The target is a type II toxin-antitoxin system RelE/ParE family toxin from Cyclobacteriaceae.

Target sequence: MKYSLHFIEEARLDIKEAFQWYDSKLPELGNSFLDSLYKSLEVIERNPYQYQIQLRSIRKAVLKRFPYLVIFTIKGQRVIVLGVIHSSRNPTVWKKRT

Starting nanobody (VHH) binder, numbered sequentially along the chain: QVQLVESGGGLVQAGDSLRLSCAASGRTGHIVAMGWFRQAPGKERERVASITAFTGATDYADSVKGRFTISRDNAKRTLYLQMNTLKPEDTAVYYCAAENLLGEIYWGQGTQVTVSS

Predicted starting complex, target first:
């Protein structure tokens, strides 16, 4: 079964904000963040059900080397990325996006 | 920073087949999806087909299902659109598109497909 990857607007903004933050610290660091995120998204899209449900239908994946979480849900054959959130942030940030 | 170049368009008769190609170059490392769009004279640009970067999951507009097939060759960094059983209604400029992880969308210049009855 093949899933498709979708992003809500807030998740797109999360990614851009994180990228800009890391890129402002060291140019190569922003791309390293995107590399880590891209690999995590590949794993999620191939087998999204391997991740345990956290709340209702929401699942999370931890990024390697960066303190970020990918927050997502599954609807049919769609993996919907709800957020890319710093792990120290209050969970209410992404709970509002369901 | 992603460059897309379409080829394979032309003038054909109804019922013929064509295969479009889209060569990608530049910073392609974070592309999450690619697709084909078309725009007929006097009409808005419409999505024809799309494919995801990881699993290769595809989606098609209803008007082309069963006739068109999107595919890719990652080694050649090339996207294809096989168009079978062409109809005059398929006449349009066909555009290749790619979306990266930041949500940026890149477009090719387009290739003309003209189907005469």
């Amino acid at each position: 079964m093949k899933y498709s990857l979708h992003f809500i607007e807030e998740a797109r903004l999360d990614i851009k904000e994180a990228f800009q933050w890391y890129d402002s610290k060291l140019p190569e660091l922003g791309n390293s963040f995107l590399d880590s995120l891209y690999k995590s998204l590949e794993v999620i899209e191939r087998n999204p059900y391997q991740y345990q449900i956290q709340l209702r239908s929401i699942r999370k994946a931890v990024l390697k080397r960066f303190p970020y979480l990918v927050i997502f849900t599954i609807k049919g054959q769609r993996v919907i990325v709800l957020g890319v959130i710093h792990s120290s942030r209050n969970p209410t940030v992404w709970k509002k996006r369901t | 920073q992603v460059q897309l170049v379409e080829s394979g368009g032309g003038l054909v008769q109804a019922g013929d087949s064509l295969r479009l190609s889209c060569a990608a170059s530049g910073r392609t490392g974070h592309i999450v999806a690619m697709g084909w769009f078309r725009q007929a004279p006097g009409k808005e640009r419409e999505r024809v087909a799309s494919i995801t970067a990881f699993t290769g999951a595809t989606d098609y507009a209803d008007s082309v299902k069963g006739r068109f097939t999107i595919s890719r060759d990652n080694a050649k960094r090339t996207l294809y659109l096989q168009m079978n059983t062409l109809k005059p209604e398929d006449t349009a400029v066909y555009y290749c598109a790619a979306e990266n992880l930041l949500g940026e969308i890149y477009w090719g210049q387009g290739t003309q497909v003209t189907v005469s009855s």

All structures and binding changes described here are computational predictions, not experimental observations.

How is predicted binding affected by the binder substitutions I31L, V32A, T52Y and G103P?

Result: Negatively, so the starting design remains the baseline. In CDR1, alanine loses the contact V32 makes with target Y38. In CDR2, tyrosine gives up T52's hydrogen bond to target E45 and its packing against target S4, perhaps because the ring is too bulky. The other two substitutions leave their contacts unchanged.

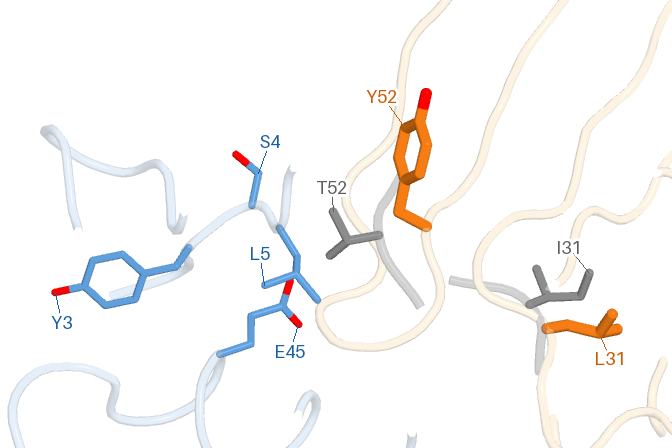
T52Y and I31L with target Y3, S4, L5 and E45; old side chains are gray, new ones orange and target residues blue. Throughout, dashed lines are the polar contacts of just the one model drawn; the discussion ignores those that don't recur across predictions.

If the V32I and G103F variant were built, would it be expected to bind better than the baseline?

Result: Most likely, yes, and both substitutions carry forward. G103 in CDR3 only grazes target R12, whereas phenylalanine lies against target F7, R12, I15 and K16. Its ring plausibly covers a patch formed by two hydrophobic residues and the carbon stems of two basic ones. Isoleucine keeps the contact with target Y38 and may also contribute.

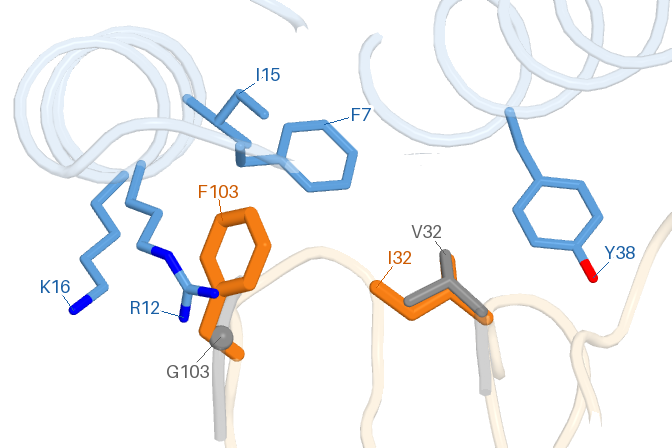
G103F and V32I with target F7, R12, I15, K16 and Y38.

How do G29E and T52S change predicted affinity?

Result: They probably raise it, and both join the baseline. Serine keeps the hydroxyl that bonds to target E45 while shedding the contact with target S4, and binder position 29 stays peripheral. Nearby, binder H30 gains packing against target N31 and a hydrogen bond to the backbone of target D35, so the benefit may be indirect.

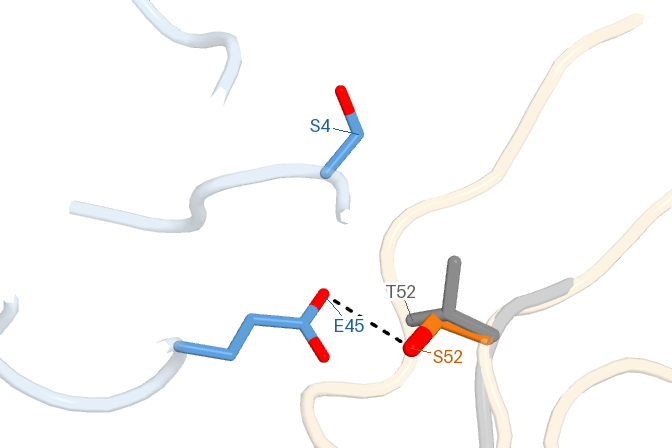
T52S with target S4 and E45.

Does the S52T and F103G variant hold the target more tightly?

Result: Seemingly not; its modelled grip loosens, and the baseline stands. Removing the ring uncovers the patch around target F7 and I15, while the restored threonine only brushes target E45 instead of bonding to it. Either loss could matter.

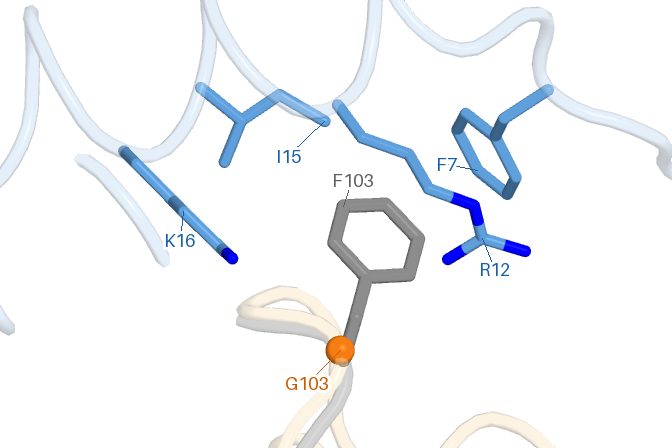
F103G with target F7, R12, I15 and K16.

What happens to binding with L101I and F103E?

Result: It is predicted to get much weaker. Glutamate forms salt bridges with target R12 and K16 but loses target F7 and I15. Isoleucine, also in CDR3, keeps target L34, L37 and L41 but no longer reaches target Y38. Complementary charge apparently cannot make up for the combined loss of packing.

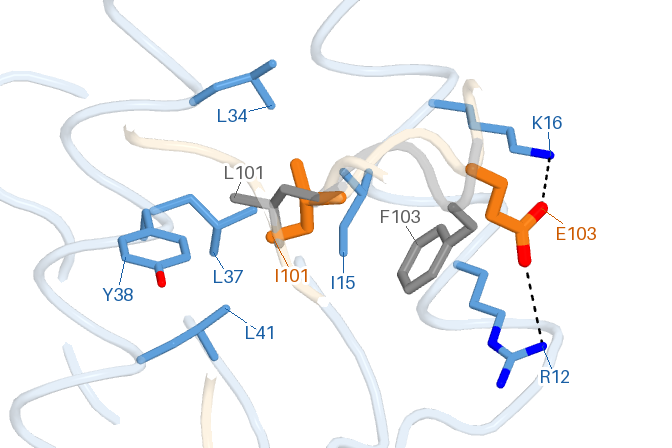
L101I and F103E with target R12, I15, K16, L34, L37, Y38 and L41.

Does the I32V and F103G variant show enhanced predicted affinity over the baseline?

Result: No, diminished. Valine rests against target Y38 just as isoleucine does, but glycine has no side chain to replace the ring's packing, making it the likelier cause. Binder H30 also loses its contact with target N31 and its bond to the backbone of target D35.

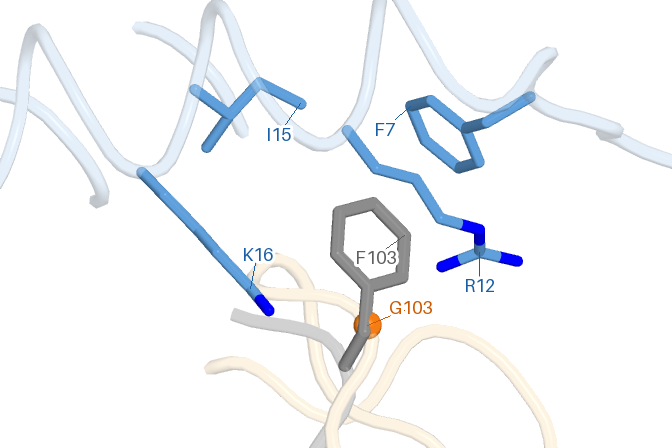
F103G beside target F7, R12, I15 and K16.

How is computed binding affected by T55I, A57V, L101V and F103Y?

Result: Negatively, by a wide margin. Isoleucine lacks T55's hydroxyl, and the hydrogen bonds to target E45 and the backbone of target Y3 disappear. The shorter V101 retains only target L34, and Y103 keeps target F7 and R12 but loses I15 and K16. New packing against target K2 by binder I55 and V57 seems poor compensation for losses in two loops.

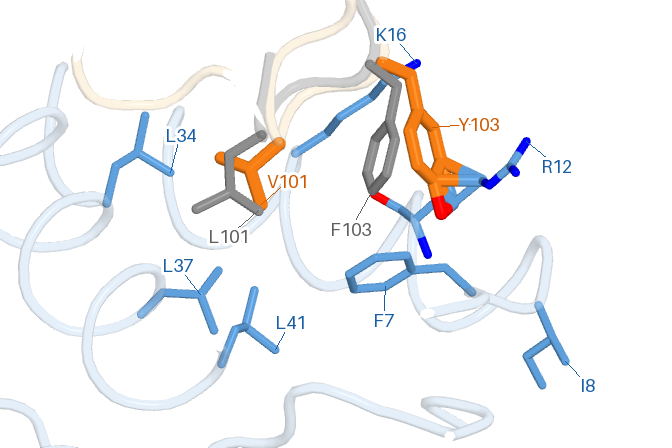
L101V and F103Y with target F7, R12, K16, L34, L37 and L41.

If built, would the H30Y and F54T variant beat the baseline at binding?

Result: Probably not; it is predicted to fall short. F54 in CDR2 spans target L5, Y38, L41, E42 and E45. Threonine adds a hydrogen bond to target E45 but loses both leucines, suggesting that nonpolar bulk matters here. In CDR1, tyrosine trades H30's hydrogen bonds with target D35 for one to the backbone of target N31, and loses target Y38.

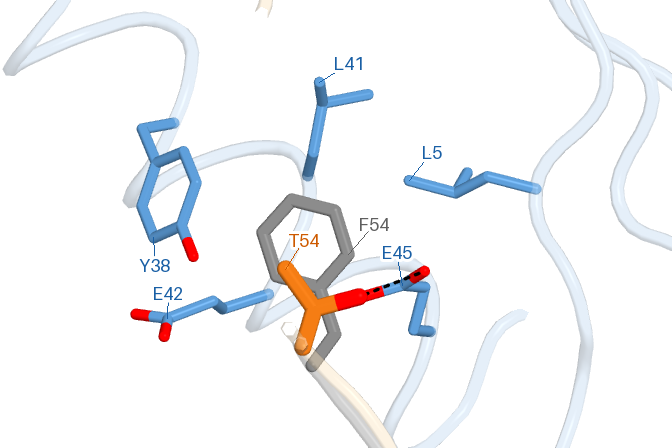
F54T with target L5, Y38, L41, E42 and E45.

How do L101Y and F103Q change predicted affinity?

Result: They probably lower it sharply. The variant cannot be placed reliably on the target, so its contacts offer no explanation. Tyrosine may be too large for L101's site among the target's leucines, and glutamine too polar to replace F103, but both ideas rest on chemistry alone.

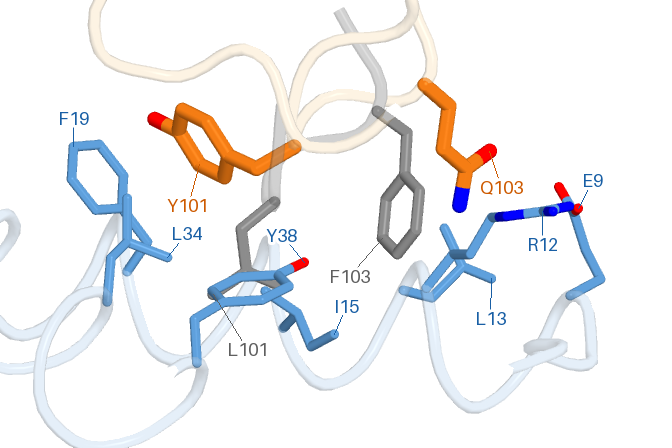
L101Y and F103Q with target R12, I15, F19, L34 and Y38.

Does the G56M and L101G variant grip the target more firmly?

Result: Seemingly not; its predicted hold weakens. Glycine makes a backbone hydrogen bond to target Y38 but forfeits leucine's packing against target L34, L37, Y38 and L41. CDR1 also loses contacts with target D35 and Y38. Binder position 56 hardly reaches target K2 before or after, so the missing leucine is the more plausible cause.

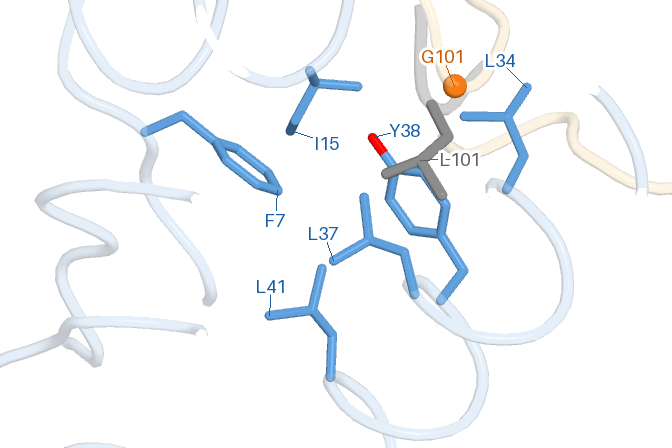
L101G with target F7, I15, L34, L37, Y38 and L41.

What happens to binding if E29W and F54R are introduced?

Result: Modelled binding gets weaker. Arginine forms a salt bridge with target E45 and bonds to the backbone of target Y38, yet, like threonine, it loses target L5 and L41. Binder L101 also loses target L41, and W29 finds no stable partner. Despite its acidic neighbours, the site around binder position 54 appears to prefer a hydrophobic occupant.

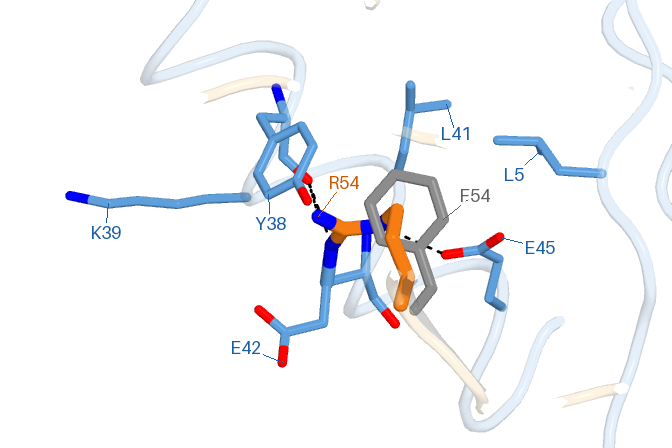
F54R with target L5, Y38, L41, E42 and E45.

Is computed affinity enhanced in the E29N and F103G variant?

Result: No, it is diminished. Asparagine stays at the fringe of the interface, while glycine again vacates the ring's patch. Binder I32 picks up target F7, but H30 and L101 lose target Y38 and L41, respectively. F103G has now accompanied a decline with three different partners, which strengthens the case for phenylalanine.

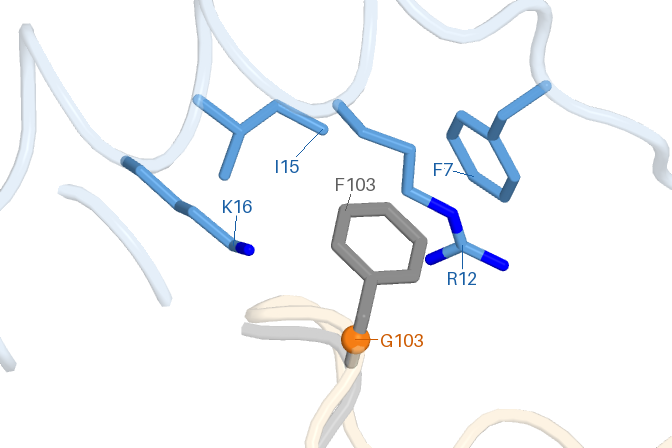
F103G near target F7, R12, I15 and K16.

How is predicted binding affected by I31M and A57W?

Result: It isn't, really, and neither substitution is kept. Binder position 31 bonds to target Y38 through its backbone, which methionine preserves. Tryptophan in CDR2 spreads across target K2, Y3, S4 and Q77, where alanine makes little contact. Extra contact in this probably exposed region need not bring a benefit.

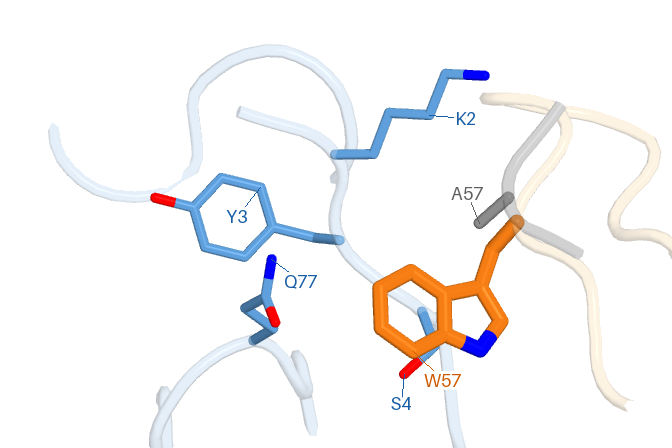
A57W with target K2, Y3, S4 and Q77.

Would a variant carrying R27H, I32L, S52K and L101G bind better than the baseline?

Result: Probably not; it is expected to fall short. Lysine loses S52's hydrogen bond to target E45 and forms no salt bridge in return. Glycine again removes L101's packing along the target helix. L32 maintains contact with target Y38, and H27 gives up only glancing contacts, so binder positions 52 and 101 are the main suspects.

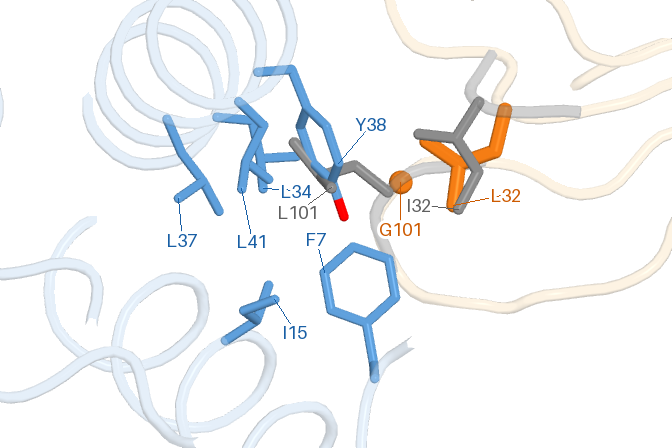
L101G and I32L with target F7, I15, L34, L37, Y38 and L41.

How do E29D and A57V change modelled affinity?

Result: They probably leave it unchanged, and the baseline stays. Aspartate puts a negative charge near target D35, while valine adds packing against target K2. A mild repulsion and a small gain may cancel, or both may be unimportant.

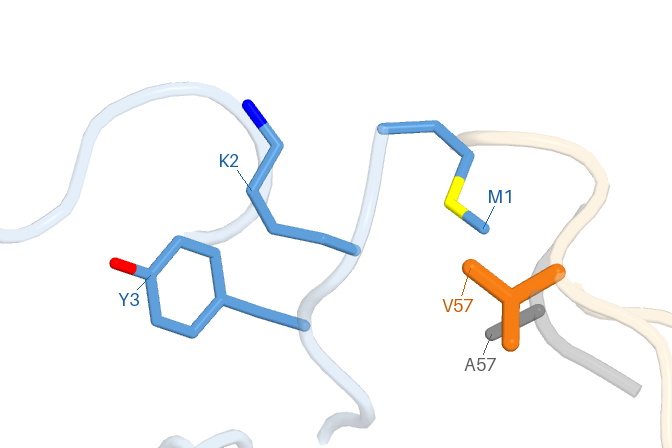
A57V with target M1, K2 and Y3.

Does the R27L and I32T variant hold on more tightly?

Result: Seemingly not; its predicted grip stays similar, and it is not adopted. Threonine, branched like isoleucine, still sits against target Y38, and leucine gives up only R27's faint contacts. Binder H30 loses target N31 and binder L101 loses target L41, suggesting that neither contact is essential.

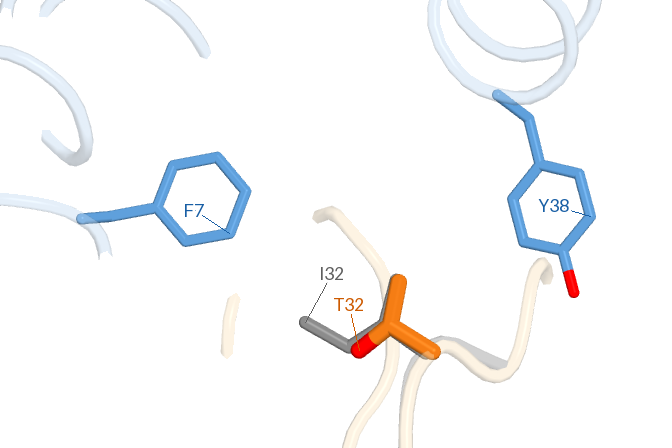
I32T with target F7 and Y38.

What happens to binding with I31F, G56D, A57Q and F103K?

Result: It weakens in the prediction. Lysine finds a salt bridge with target E9 and stays against target R12, but abandons target F7, I15 and K16. F31 keeps the backbone bond to target Y38, although neighbouring I32 loses its packing there, and D56 and Q57 scarcely engage. Charge again looks like a poor replacement for the ring, though all four substitutions could contribute.

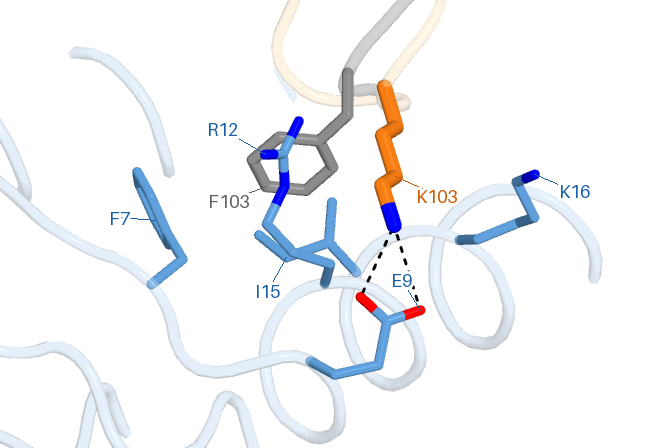
F103K with target F7, E9, R12, I15 and K16.

Does the E29D and F103L variant show enhanced predicted affinity?

Result: No, greatly diminished. Leucine reaches target R12 and K16 but misses F7 and I15, while aspartate again sits near the like charge of target D35. Because E29D is tolerated alongside A57V, suspicion falls on F103L: hydrophobicity without the ring's shape seems insufficient. The contacts do not explain why this drop exceeds those of the F103G variants.

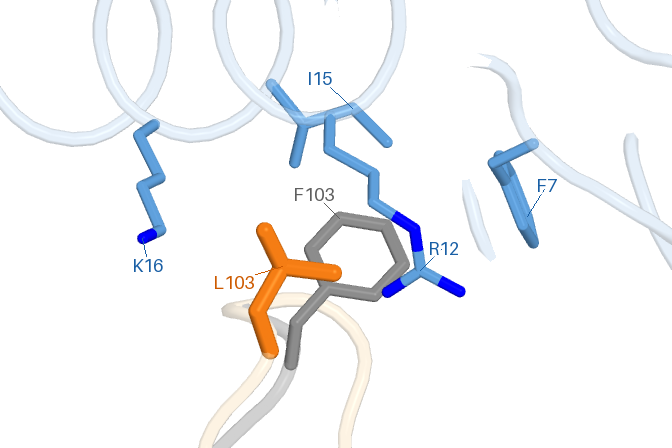
F103L with target F7, R12, I15 and K16.

How is predicted binding affected by H30Y, A33R, F54L and A57S?

Result: Positively, and all four enter the baseline. R33 and S57 hydrogen-bond to the target backbone at L5 and Y3, respectively, which alanine side chains cannot do, and S57 also rests against target K2. L54 loses target L5 but, unlike threonine or arginine, retains target L41. Y30 bonds to the backbone of target N31 and this time keeps target Y38. The added backbone bonds are a plausible source of the gain, but no substitution can be credited alone.

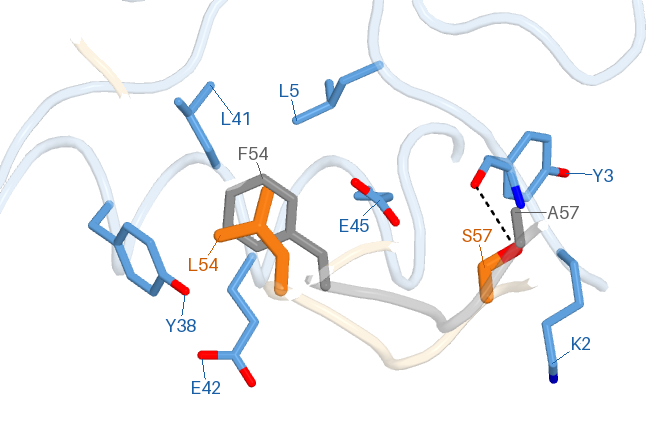
F54L and A57S with target K2, Y3, L5, Y38, L41, E42 and E45.

This variant is the best overall, with a confidently modelled interface and far better predicted binding than the starting design. It carries G29E, H30Y, V32I, A33R, T52S, F54L, A57S and G103F.

Final sequence: QVQLVESGGGLVQAGDSLRLSCAASGRTEYIIRMGWFRQAPGKERERVASISALTGSTDYADSVKGRFTISRDNAKRTLYLQMNTLKPEDTAVYYCAAENLLFEIYWGQGTQVTVSS

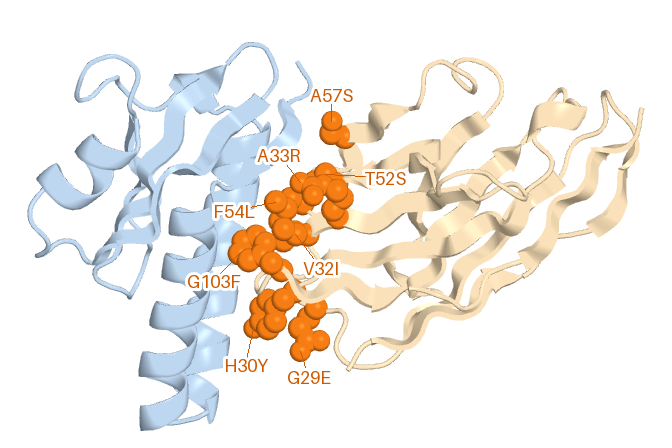
The final complex, with the target pale blue, the binder pale orange and side chains that differ from the start as orange spheres.

The predictions favor a hydrophobic CDR3, although every variant combines substitutions, so each preference is an inference. The best supported is phenylalanine at binder position 103, covering target F7, R12, I15 and K16. Beside it, leucine at 101 fits target L34, L37 and Y38, while L102, never varied, meets target F19 and L34. Every variant that replaces F103 or L101 fares worse, and those replacing both fare far worse.

In CDR2, the predictions favor leucine or phenylalanine at 54, reaching target L41, and small hydroxyl-bearing residues at 52 and 55, bonding to target E45. In CDR1, target Y38 is held by the backbone of position 31 and a medium-sized side chain at 32. Side chains that can bond to the target backbone, as binder Y30, R33 and S57 do, appear useful additions.

The changes to avoid are bulky residues at binder position 52, shrinking or reshaping L101, and trading hydrophobic packing at 54 or 103 for charge. Salt bridges form at both of those positions in the models, yet every variant that makes this trade is predicted to bind more weakly.